The target is a phenol hydroxylase subunit from Emcibacteraceae, possibly a single domain of it: MMGDLPLDERDRLIGFEKTATIIGIRRNRFIEFEFTVGAPELTVELVMPLAAFREFCELNHVRTVTTKADVKKDYEQLIWREGRGRDTLLSR

The starting binder is a nanobody, numbered sequentially along its chain: EVQLAESGGGLVEPGGSLRLSCAASGRPVSDLAMGWGRQAPGKQRELVATIRASGTTKYVDSVKGRFTISRDNAKNTVYLQMNSLKPEDTAVYYCNALVITPSLRPYLSWGQGTQVTVSS

Folding the sequences together gives this model.
């Protein structure tokens, strides 16, 4: 069903990768991140719970998830608290 | 749903200038990450300039200092001012927007393209 996605047109931008940079944790629950396509990048800022963030990254084939240094501790605490099983392994 | 319509392409001599316009409908441009890409014959499409919802701009090195991306929120339009044009800038220029649907699915919306030809 890969050919049925309306997002196929985005993959035709060969050489542009999709990345997420975690820039904050809101209310000890929500991941605030920048979602970026390309170089120079098209970037939007998004906020969602950890589970939704993981789904977003999987659905959109995010190649790299980076966490800003000043957010890393809060992000790791959130991951530890919200889910130590398989969910925590995919959202980095 | 976002629709994008480019205009302003044409034939220009080296050293000349053009201003491309991208009229958007369906969403305010102030909520979008938007940009311009270009595709020269036989080459892959490349992004050349972007503007975030915050107003932050970025450019590929080959156009820095010559191209300026801007927007007019009241007209819901994004512009690319292209100065000091060179033959290597010849391409079809496409406006784009990174759109996030209510179901949190991002996609790139592209316009139809406008031809820019810089003749030597």
């Amino acid at each position: 069903m890969m050919g049925d996605l309306p997002l196929d047109e985005r993959d035709r931008l060969i050489g542009f990768e999709k990345t997420a940079t975690i820039i904050g944790i809101r209310r000890n629950r929500f991941i605030e991140f920048e979602f970026t396509v390309g170089a120079p990048e098209l970037t939007v800022e998004l906020v969602m719970p950890l589970a939704a963030f993981r789904e977003f990254c999987e659905l959109n084939h995010v190649r790299t998830v980076t966490t800003k240094a000043d957010v890393k501790k809060d992000y790791e605490q959130l991951i530890w608290r919200e889910g130590r099983g398989r969910d925590t392994l995919l959202s980095r | 749903e976002v629709q994008l319509a480019e205009s302003g392409g044409g034939l220009v001599e080296p050293g000349g200038s053009l201003r491309l316009s991208c009229a958007a409908s369906g969403r305010p441009v102030s909520d979008l990450a938007m940009g311009w890409g270009r595709q020269a014959p036989g080459k892959q499409r490349e992004l050349v300039a972007t503007i975030r919802a915050s107003g932050t701009t970025k450019y590929v090195d080959s156009v820095k200092g010559r191209f300026t991306i801007s927007r007019d929120n009241a007209k819901n339009t994004v512009y690319l001012q292209m100065n000091s044009l060179k033959p290597e800038d010849t391409a079809v220029y496409y406006c784009n927007a990174l759109v996030i649907t209510p179901s949190l699915r991002p996609y790139l919306s592209w316009g139809q393209g406008t031809q820019v030809t810089v003749s030597s």

The site centres on hydrophobic target strand residues Phe35, Val37, Leu42, Val44 and Leu46, bordered by acidic Glu34 and Glu41 and a helix carrying Phe56, Leu59 and Asn60. All structures and binding effects here are computed, not measured. Replacements are always in the binder, and each mutant is built from, and compared with, the best design so far.

Problem. If Leu108→Glu in CDR3 is the only change, does binding stay the same?

Solution. Yes, predicted binding is about the same. Leucine rests against target Leu13 and Leu42, whereas glutamate only grazes target Ile14, Val37 and Leu42. That packing appears dispensable, but the starting design stays.

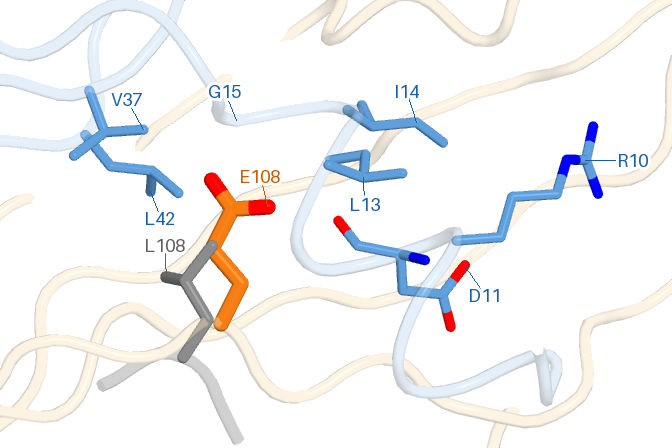
Leu108→Glu, with the old side chain gray, the new one orange, and target residues including Leu13, Val37 and Leu42 blue. Only one of the repeated predictions is pictured each time, with dashes for its possible hydrogen bonds; the discussion ignores those that don't recur across predictions.

Problem. After Tyr107→Asp in CDR3, does the binder attach better?

Solution. No, it is predicted to attach about as before, so tyrosine stays. Packing against target Leu7 and Arg10 disappears and the binder shifts: its Pro106 leaves target Asn60, while its Ser54 gains a hydrogen bond to target Glu45. These changes may offset each other.

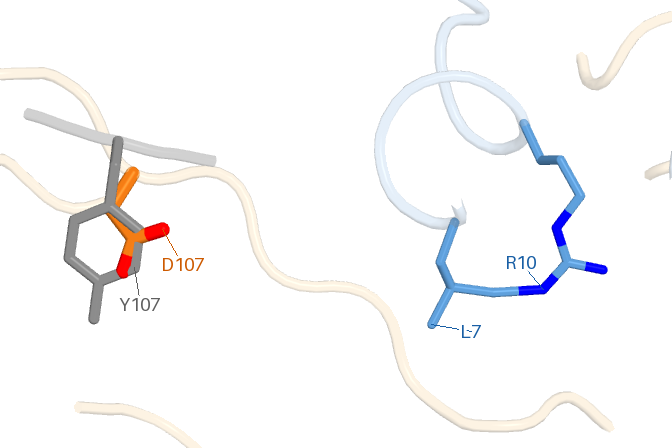
Tyr107→Asp beside target Leu7 and Arg10.

Problem. Predict the consequence of Ala33→Trp in CDR1 for target engagement.

Solution. Weaker engagement is expected. Alanine lightly brushes target Leu42, Thr43 and Val44, and the mutant cannot be placed reliably. A bulky indole probably lacks room so close to this strand.

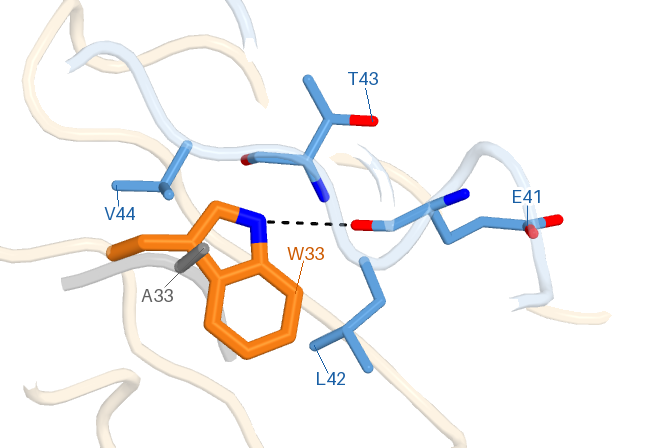
Ala33→Trp beside target Glu41, Leu42, Thr43 and Val44.

Problem. Does the Leu108→Tyr mutant bind better or worse than the best design so far?

Solution. Neither, by prediction, so leucine stays. Tyrosine keeps the contacts with target Leu13 and Leu42 and adds target Arg12 and Phe16. Touching more residues is not necessarily an improvement.

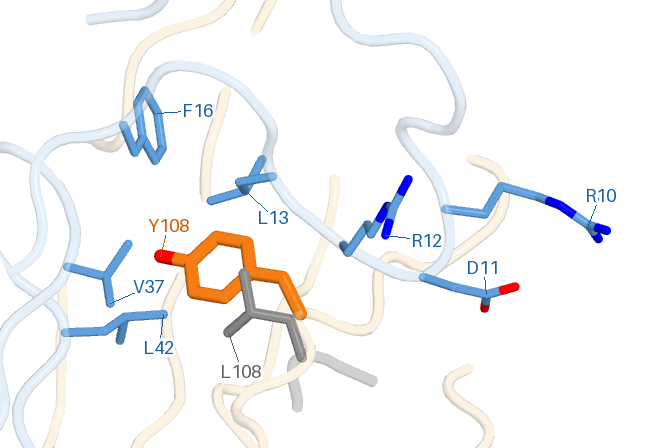
Leu108→Tyr with target residues including Arg12, Leu13, Phe16 and Leu42.

Problem. How do Gly35→Asp in CDR1, Thr50→Ile in CDR2 and Pro106→Gln in CDR3 together affect the favourability of binding?

Solution. Its predicted favourability drops sharply, and no dependable complex emerges. Originally, binder Gly35 skims target Leu42, Thr50 hydrogen-bonds to the target's Glu41 backbone, and Pro106 lies against target Phe35 and Asn60. A buried charge, a lost hydroxyl or disturbed packing could each contribute.

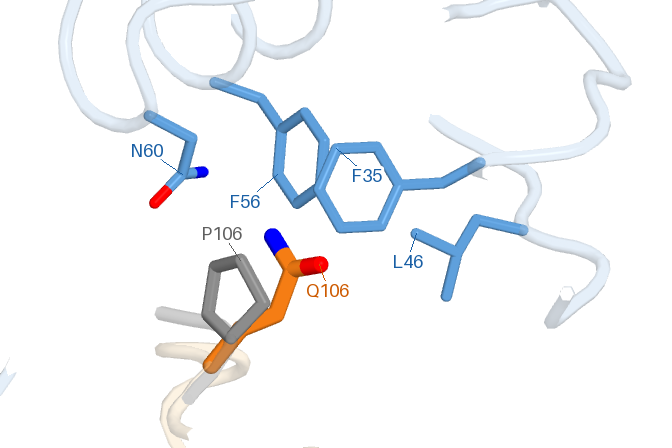
Pro106→Gln, overlaid on the earlier design's pose, with target Phe35, Leu46, Phe56 and Asn60.

Problem. With Lys58→Gln in CDR2 plus Leu98→Ala and Tyr107→Trp in CDR3, does binding remain the same?

Solution. No, predicted binding decreases greatly, and the binder's placement becomes uncertain. The replacements remove the charge that pairs with target Glu41, shorten a leucine nestled among target Phe35, Val37, Leu42 and Val44, and enlarge the ring beside target Leu7 and Arg10. Their effects cannot be separated here.

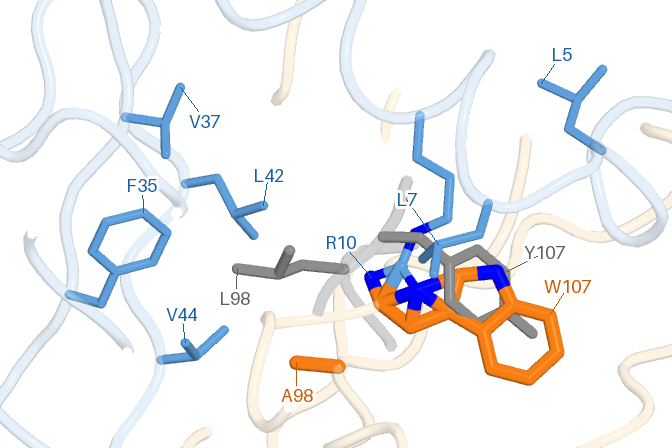
Leu98→Ala and Tyr107→Trp with target residues including Leu7, Arg10, Phe35 and Leu42.

Problem. Does the binder attach better after Tyr59→Leu in CDR2 with Leu98→Ser and Leu104→Phe in CDR3?

Solution. No, it is predicted to attach far less well, without a settled orientation. Binder Tyr59 only grazes target Pro40, as binder Leu104 does target Phe56 and Asn60. Putting polar serine in place of the well-packed Leu98 is therefore the likeliest cause, though unproven.

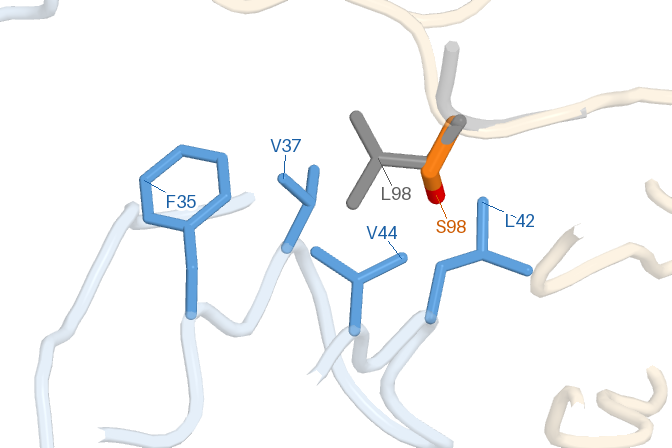
Leu98→Ser, overlaid on the earlier design's pose, with target Phe35, Val37, Leu42 and Val44.

Problem. What does Thr50→Phe do to target engagement?

Solution. Engagement is expected to weaken. Threonine fits against target Pro40, Glu41 and Leu42 and hydrogen-bonds to the Glu41 backbone. The mutant yields no trustworthy arrangement, plausibly because phenylalanine lacks the hydroxyl and crowds this loop.

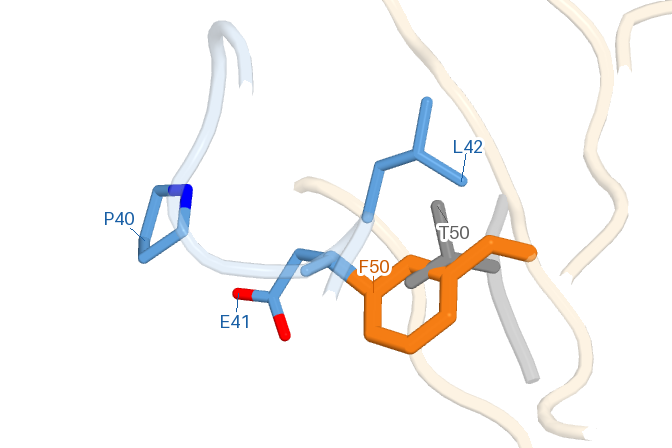
Thr50→Phe beside target Pro40, Glu41 and Leu42.

Problem. Does the Leu98→Asn mutant bind better or worse?

Solution. Far worse, by prediction, with no reliable placement. Asparagine is close to leucine in size, but its amide would find few hydrogen-bond partners among target Phe35, Val37, Leu42 and Val44. This single replacement suggests that hydrophobicity matters here.

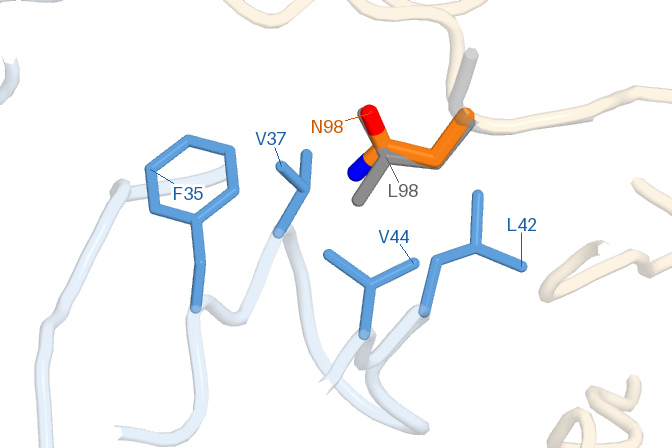
Leu98→Asn, overlaid on the earlier design's pose, with target Phe35, Val37, Leu42 and Val44.

Problem. How does Pro106→Lys affect the favourability of binding?

Solution. It falls steeply in the prediction. Compact proline sits against target Phe35 and Asn60, while the mutant's contacts cannot be assigned. A long, charged side chain probably suits this partly aromatic surface poorly.

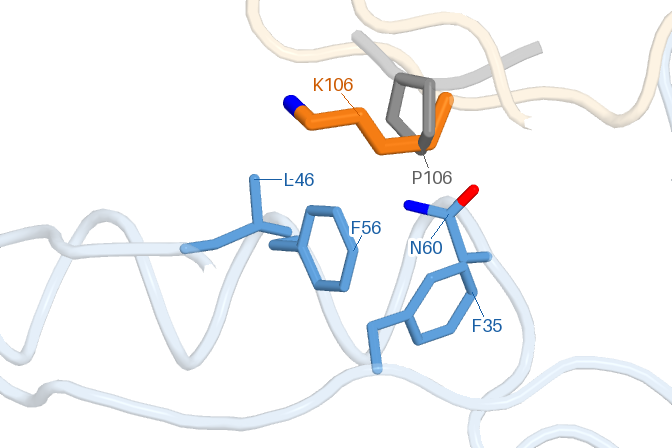
Pro106→Lys with target Phe35, Leu46, Phe56 and Asn60.

Problem. If Met34→Leu in CDR1 and Asn96→Lys and Leu108→Thr in CDR3 are the only differences, is binding unchanged?

Solution. Yes, modelled binding is about the same, and the starting design still stands. Binder position 34 skims target Leu42 either way. Lys96 packs against that leucine, which asparagine only brushes, and hydrogen-bonds to the target's Pro40 backbone. The binder shifts, bringing its Trp110 onto target Pro40, but its Thr108 makes no lasting contact and its Thr50 loses the bond to target Glu41. Gains and losses seem to cancel.

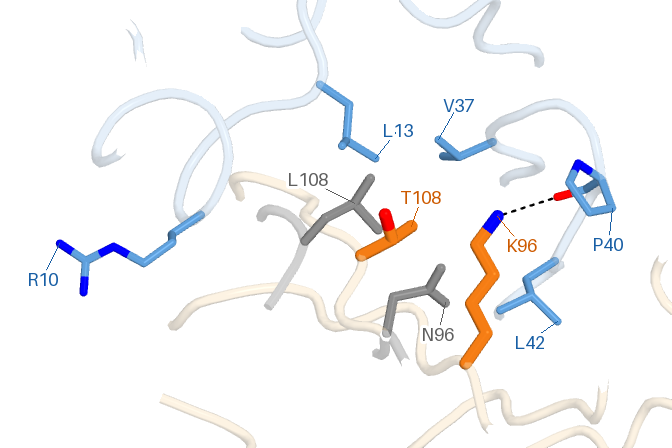
Leu108→Thr and Asn96→Lys with target residues including Leu13, Pro40 and Leu42.

Problem. After Leu98→Trp, does the binder attach better?

Solution. No, predicted attachment is far poorer, with no convincing fit. Tryptophan is hydrophobic too, so the patch formed by target Phe35, Val37, Leu42 and Val44 apparently selects for size and shape as well.

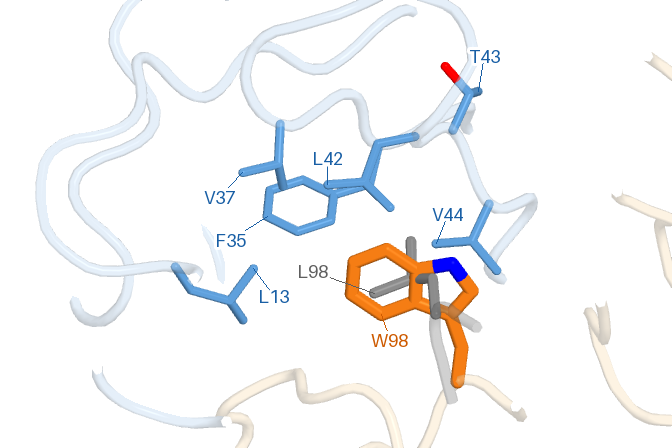
Leu98→Trp with target residues including Phe35, Val37, Leu42 and Val44.

Problem. Predict the consequence of Arg52→Lys in CDR2 for engagement.

Solution. Stronger engagement is expected, and this mutant becomes the best design so far. Both side chains form a salt bridge with target Glu34 and lean on target Thr43, so the contacts do not explain the gain.

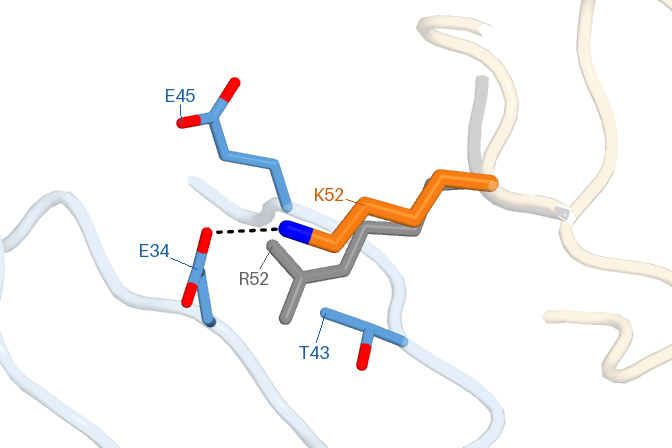
Arg52→Lys beside target Glu34, Thr43 and Glu45.

Problem. Does the Leu104→His mutant bind better or worse than the best design so far?

Solution. Neither: predicted binding is similar, and leucine stays. Both residues only brush target Met48, Phe56 and Asn60, which may explain the tolerance.

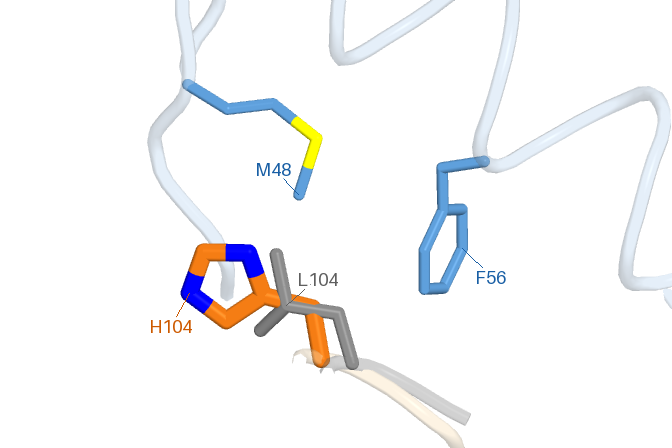
Leu104→His near target Met48 and Phe56.

Problem. How does Pro106→Ala affect the favourability of binding?

Solution. It rises in the prediction, and Ala106 is carried forward with Lys52. In this background proline touches target Leu13, Phe35, Phe56 and Asn60. Alanine keeps the Phe35 contact and makes a backbone hydrogen bond to Asn60. Elsewhere, binder Leu47 reaches target Ala39 and binder Ile100 reaches target Phe56, while binder Thr50 leaves target Pro40. Removing proline frees a backbone NH, but lysine would do that too, so alanine's small size probably matters.

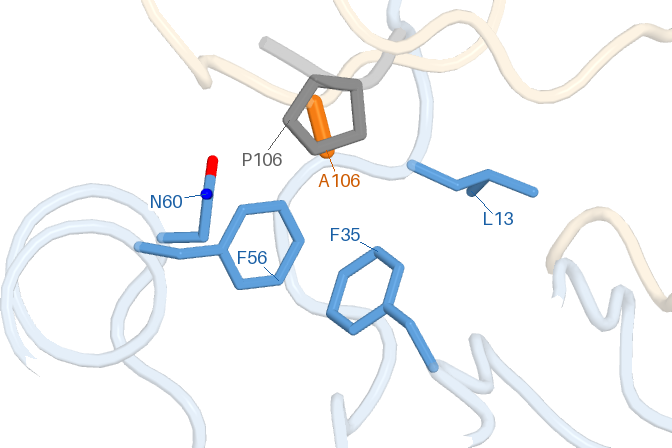
Pro106→Ala with target Leu13, Phe35, Phe56 and Asn60.

Problem. If Ser30→Arg in CDR1 is the only change, does binding remain the same?

Solution. Yes, predicted binding is about level, so the mutant is not adopted. Neither residue touches the target consistently, although binder Leu104 now settles against target Phe56.

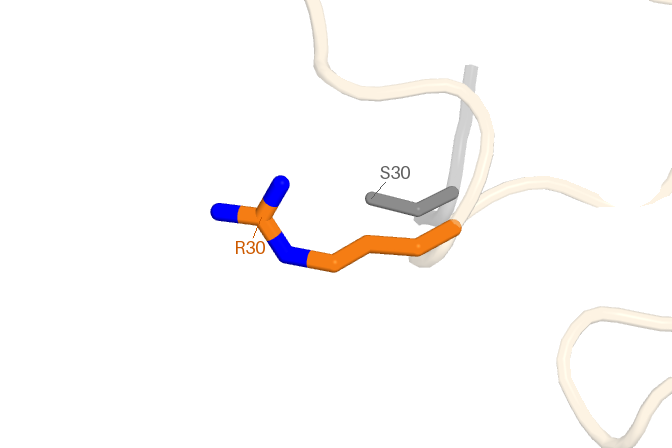
Ser30→Arg, with no target residue near enough to draw.

Problem. Does the binder attach better when Ser30→Arg is combined with Arg105→Ile and Ser109→Ala in CDR3?

Solution. Yes, it is predicted to attach better, and all three are kept. Binder Arg105 only skims target Leu59 and Asn60, whereas isoleucine packs against target Arg12 and Leu59. Binder Leu104 again meets target Phe56, and positions 30 and 109 make no stable contact. A nonpolar residue plausibly suits a neighbouring leucine and arginine better than another positive charge does, but no mutant isolates Ile105.

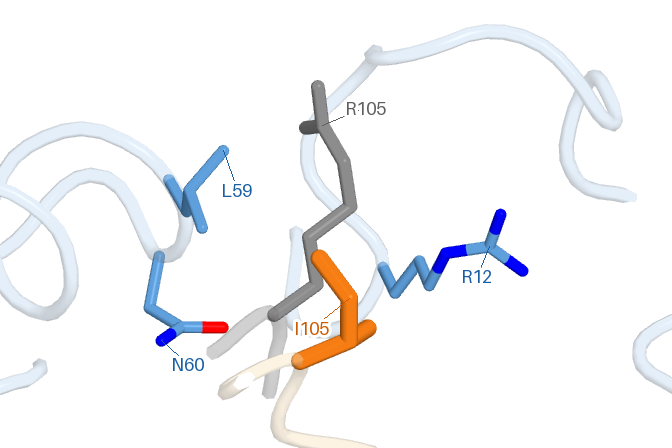
Arg105→Ile with target Arg12, Leu59 and Asn60.

Problem. Predict the consequence of the reversal Lys52→Arg for engagement.

Solution. Little change is expected, so lysine stays. The salt bridge to target Glu34 and the contact with target Thr43 persist, while binder Leu47 loses target Ala39. Lysine's earlier advantage may depend on the surrounding sequence.

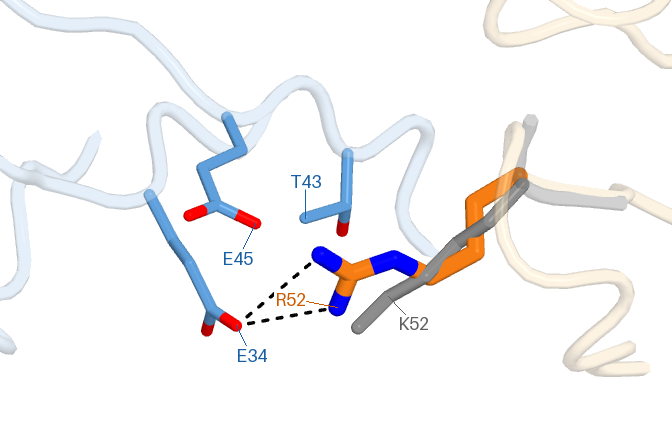
Lys52→Arg beside target Glu34, Thr43 and Glu45.

The best design overall carries Ser30→Arg, Arg52→Lys, Arg105→Ile, Pro106→Ala and Ser109→Ala. Its interface is modelled with confidence, and it is predicted to bind far better than the start. Its sequence is: EVQLAESGGGLVEPGGSLRLSCAASGRPVRDLAMGWGRQAPGKQRELVATIKASGTTKYVDSVKGRFTISRDNAKNTVYLQMNSLKPEDTAVYYCNALVITPSLIAYLAWGQGTQVTVSS

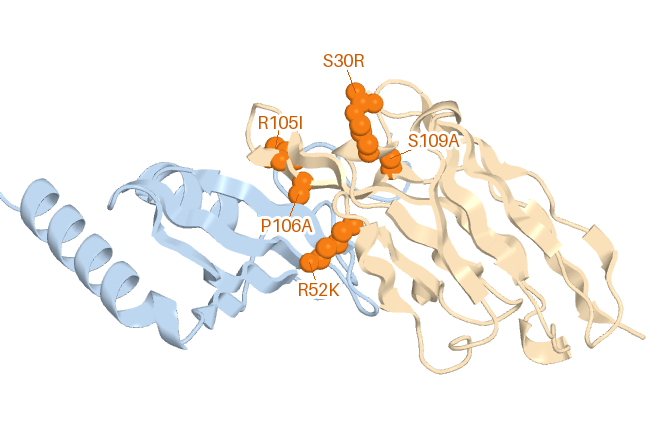
The final complex, with the target pale blue, the binder pale orange and side chains that differ from the start as orange spheres.

Against this target, the predictions favour a closely fitted hydrophobic centre. Binder position 98 wants leucine against target Phe35, Val37, Leu42 and Val44, with binder Ile100 extending the packing to target Leu46 and Phe56. Beside the target helix, they favour a small residue at 106 whose backbone can bond to target Asn60, and possibly a nonpolar one at 105.

Around that centre, the favoured design keeps framework Leu47 against target Pro40 and Leu42, a small hydroxyl-bearing Thr50 at the target's Glu41 backbone, and positive charges at 52 and 58 facing target Glu34 and Glu41. Binder positions 30, 104, 107 and 108 tolerate the single replacements tried. The predictions argue against large aromatic rings at 33 or 50, a polar or oversized residue at 98, and a long, charged side chain at 106.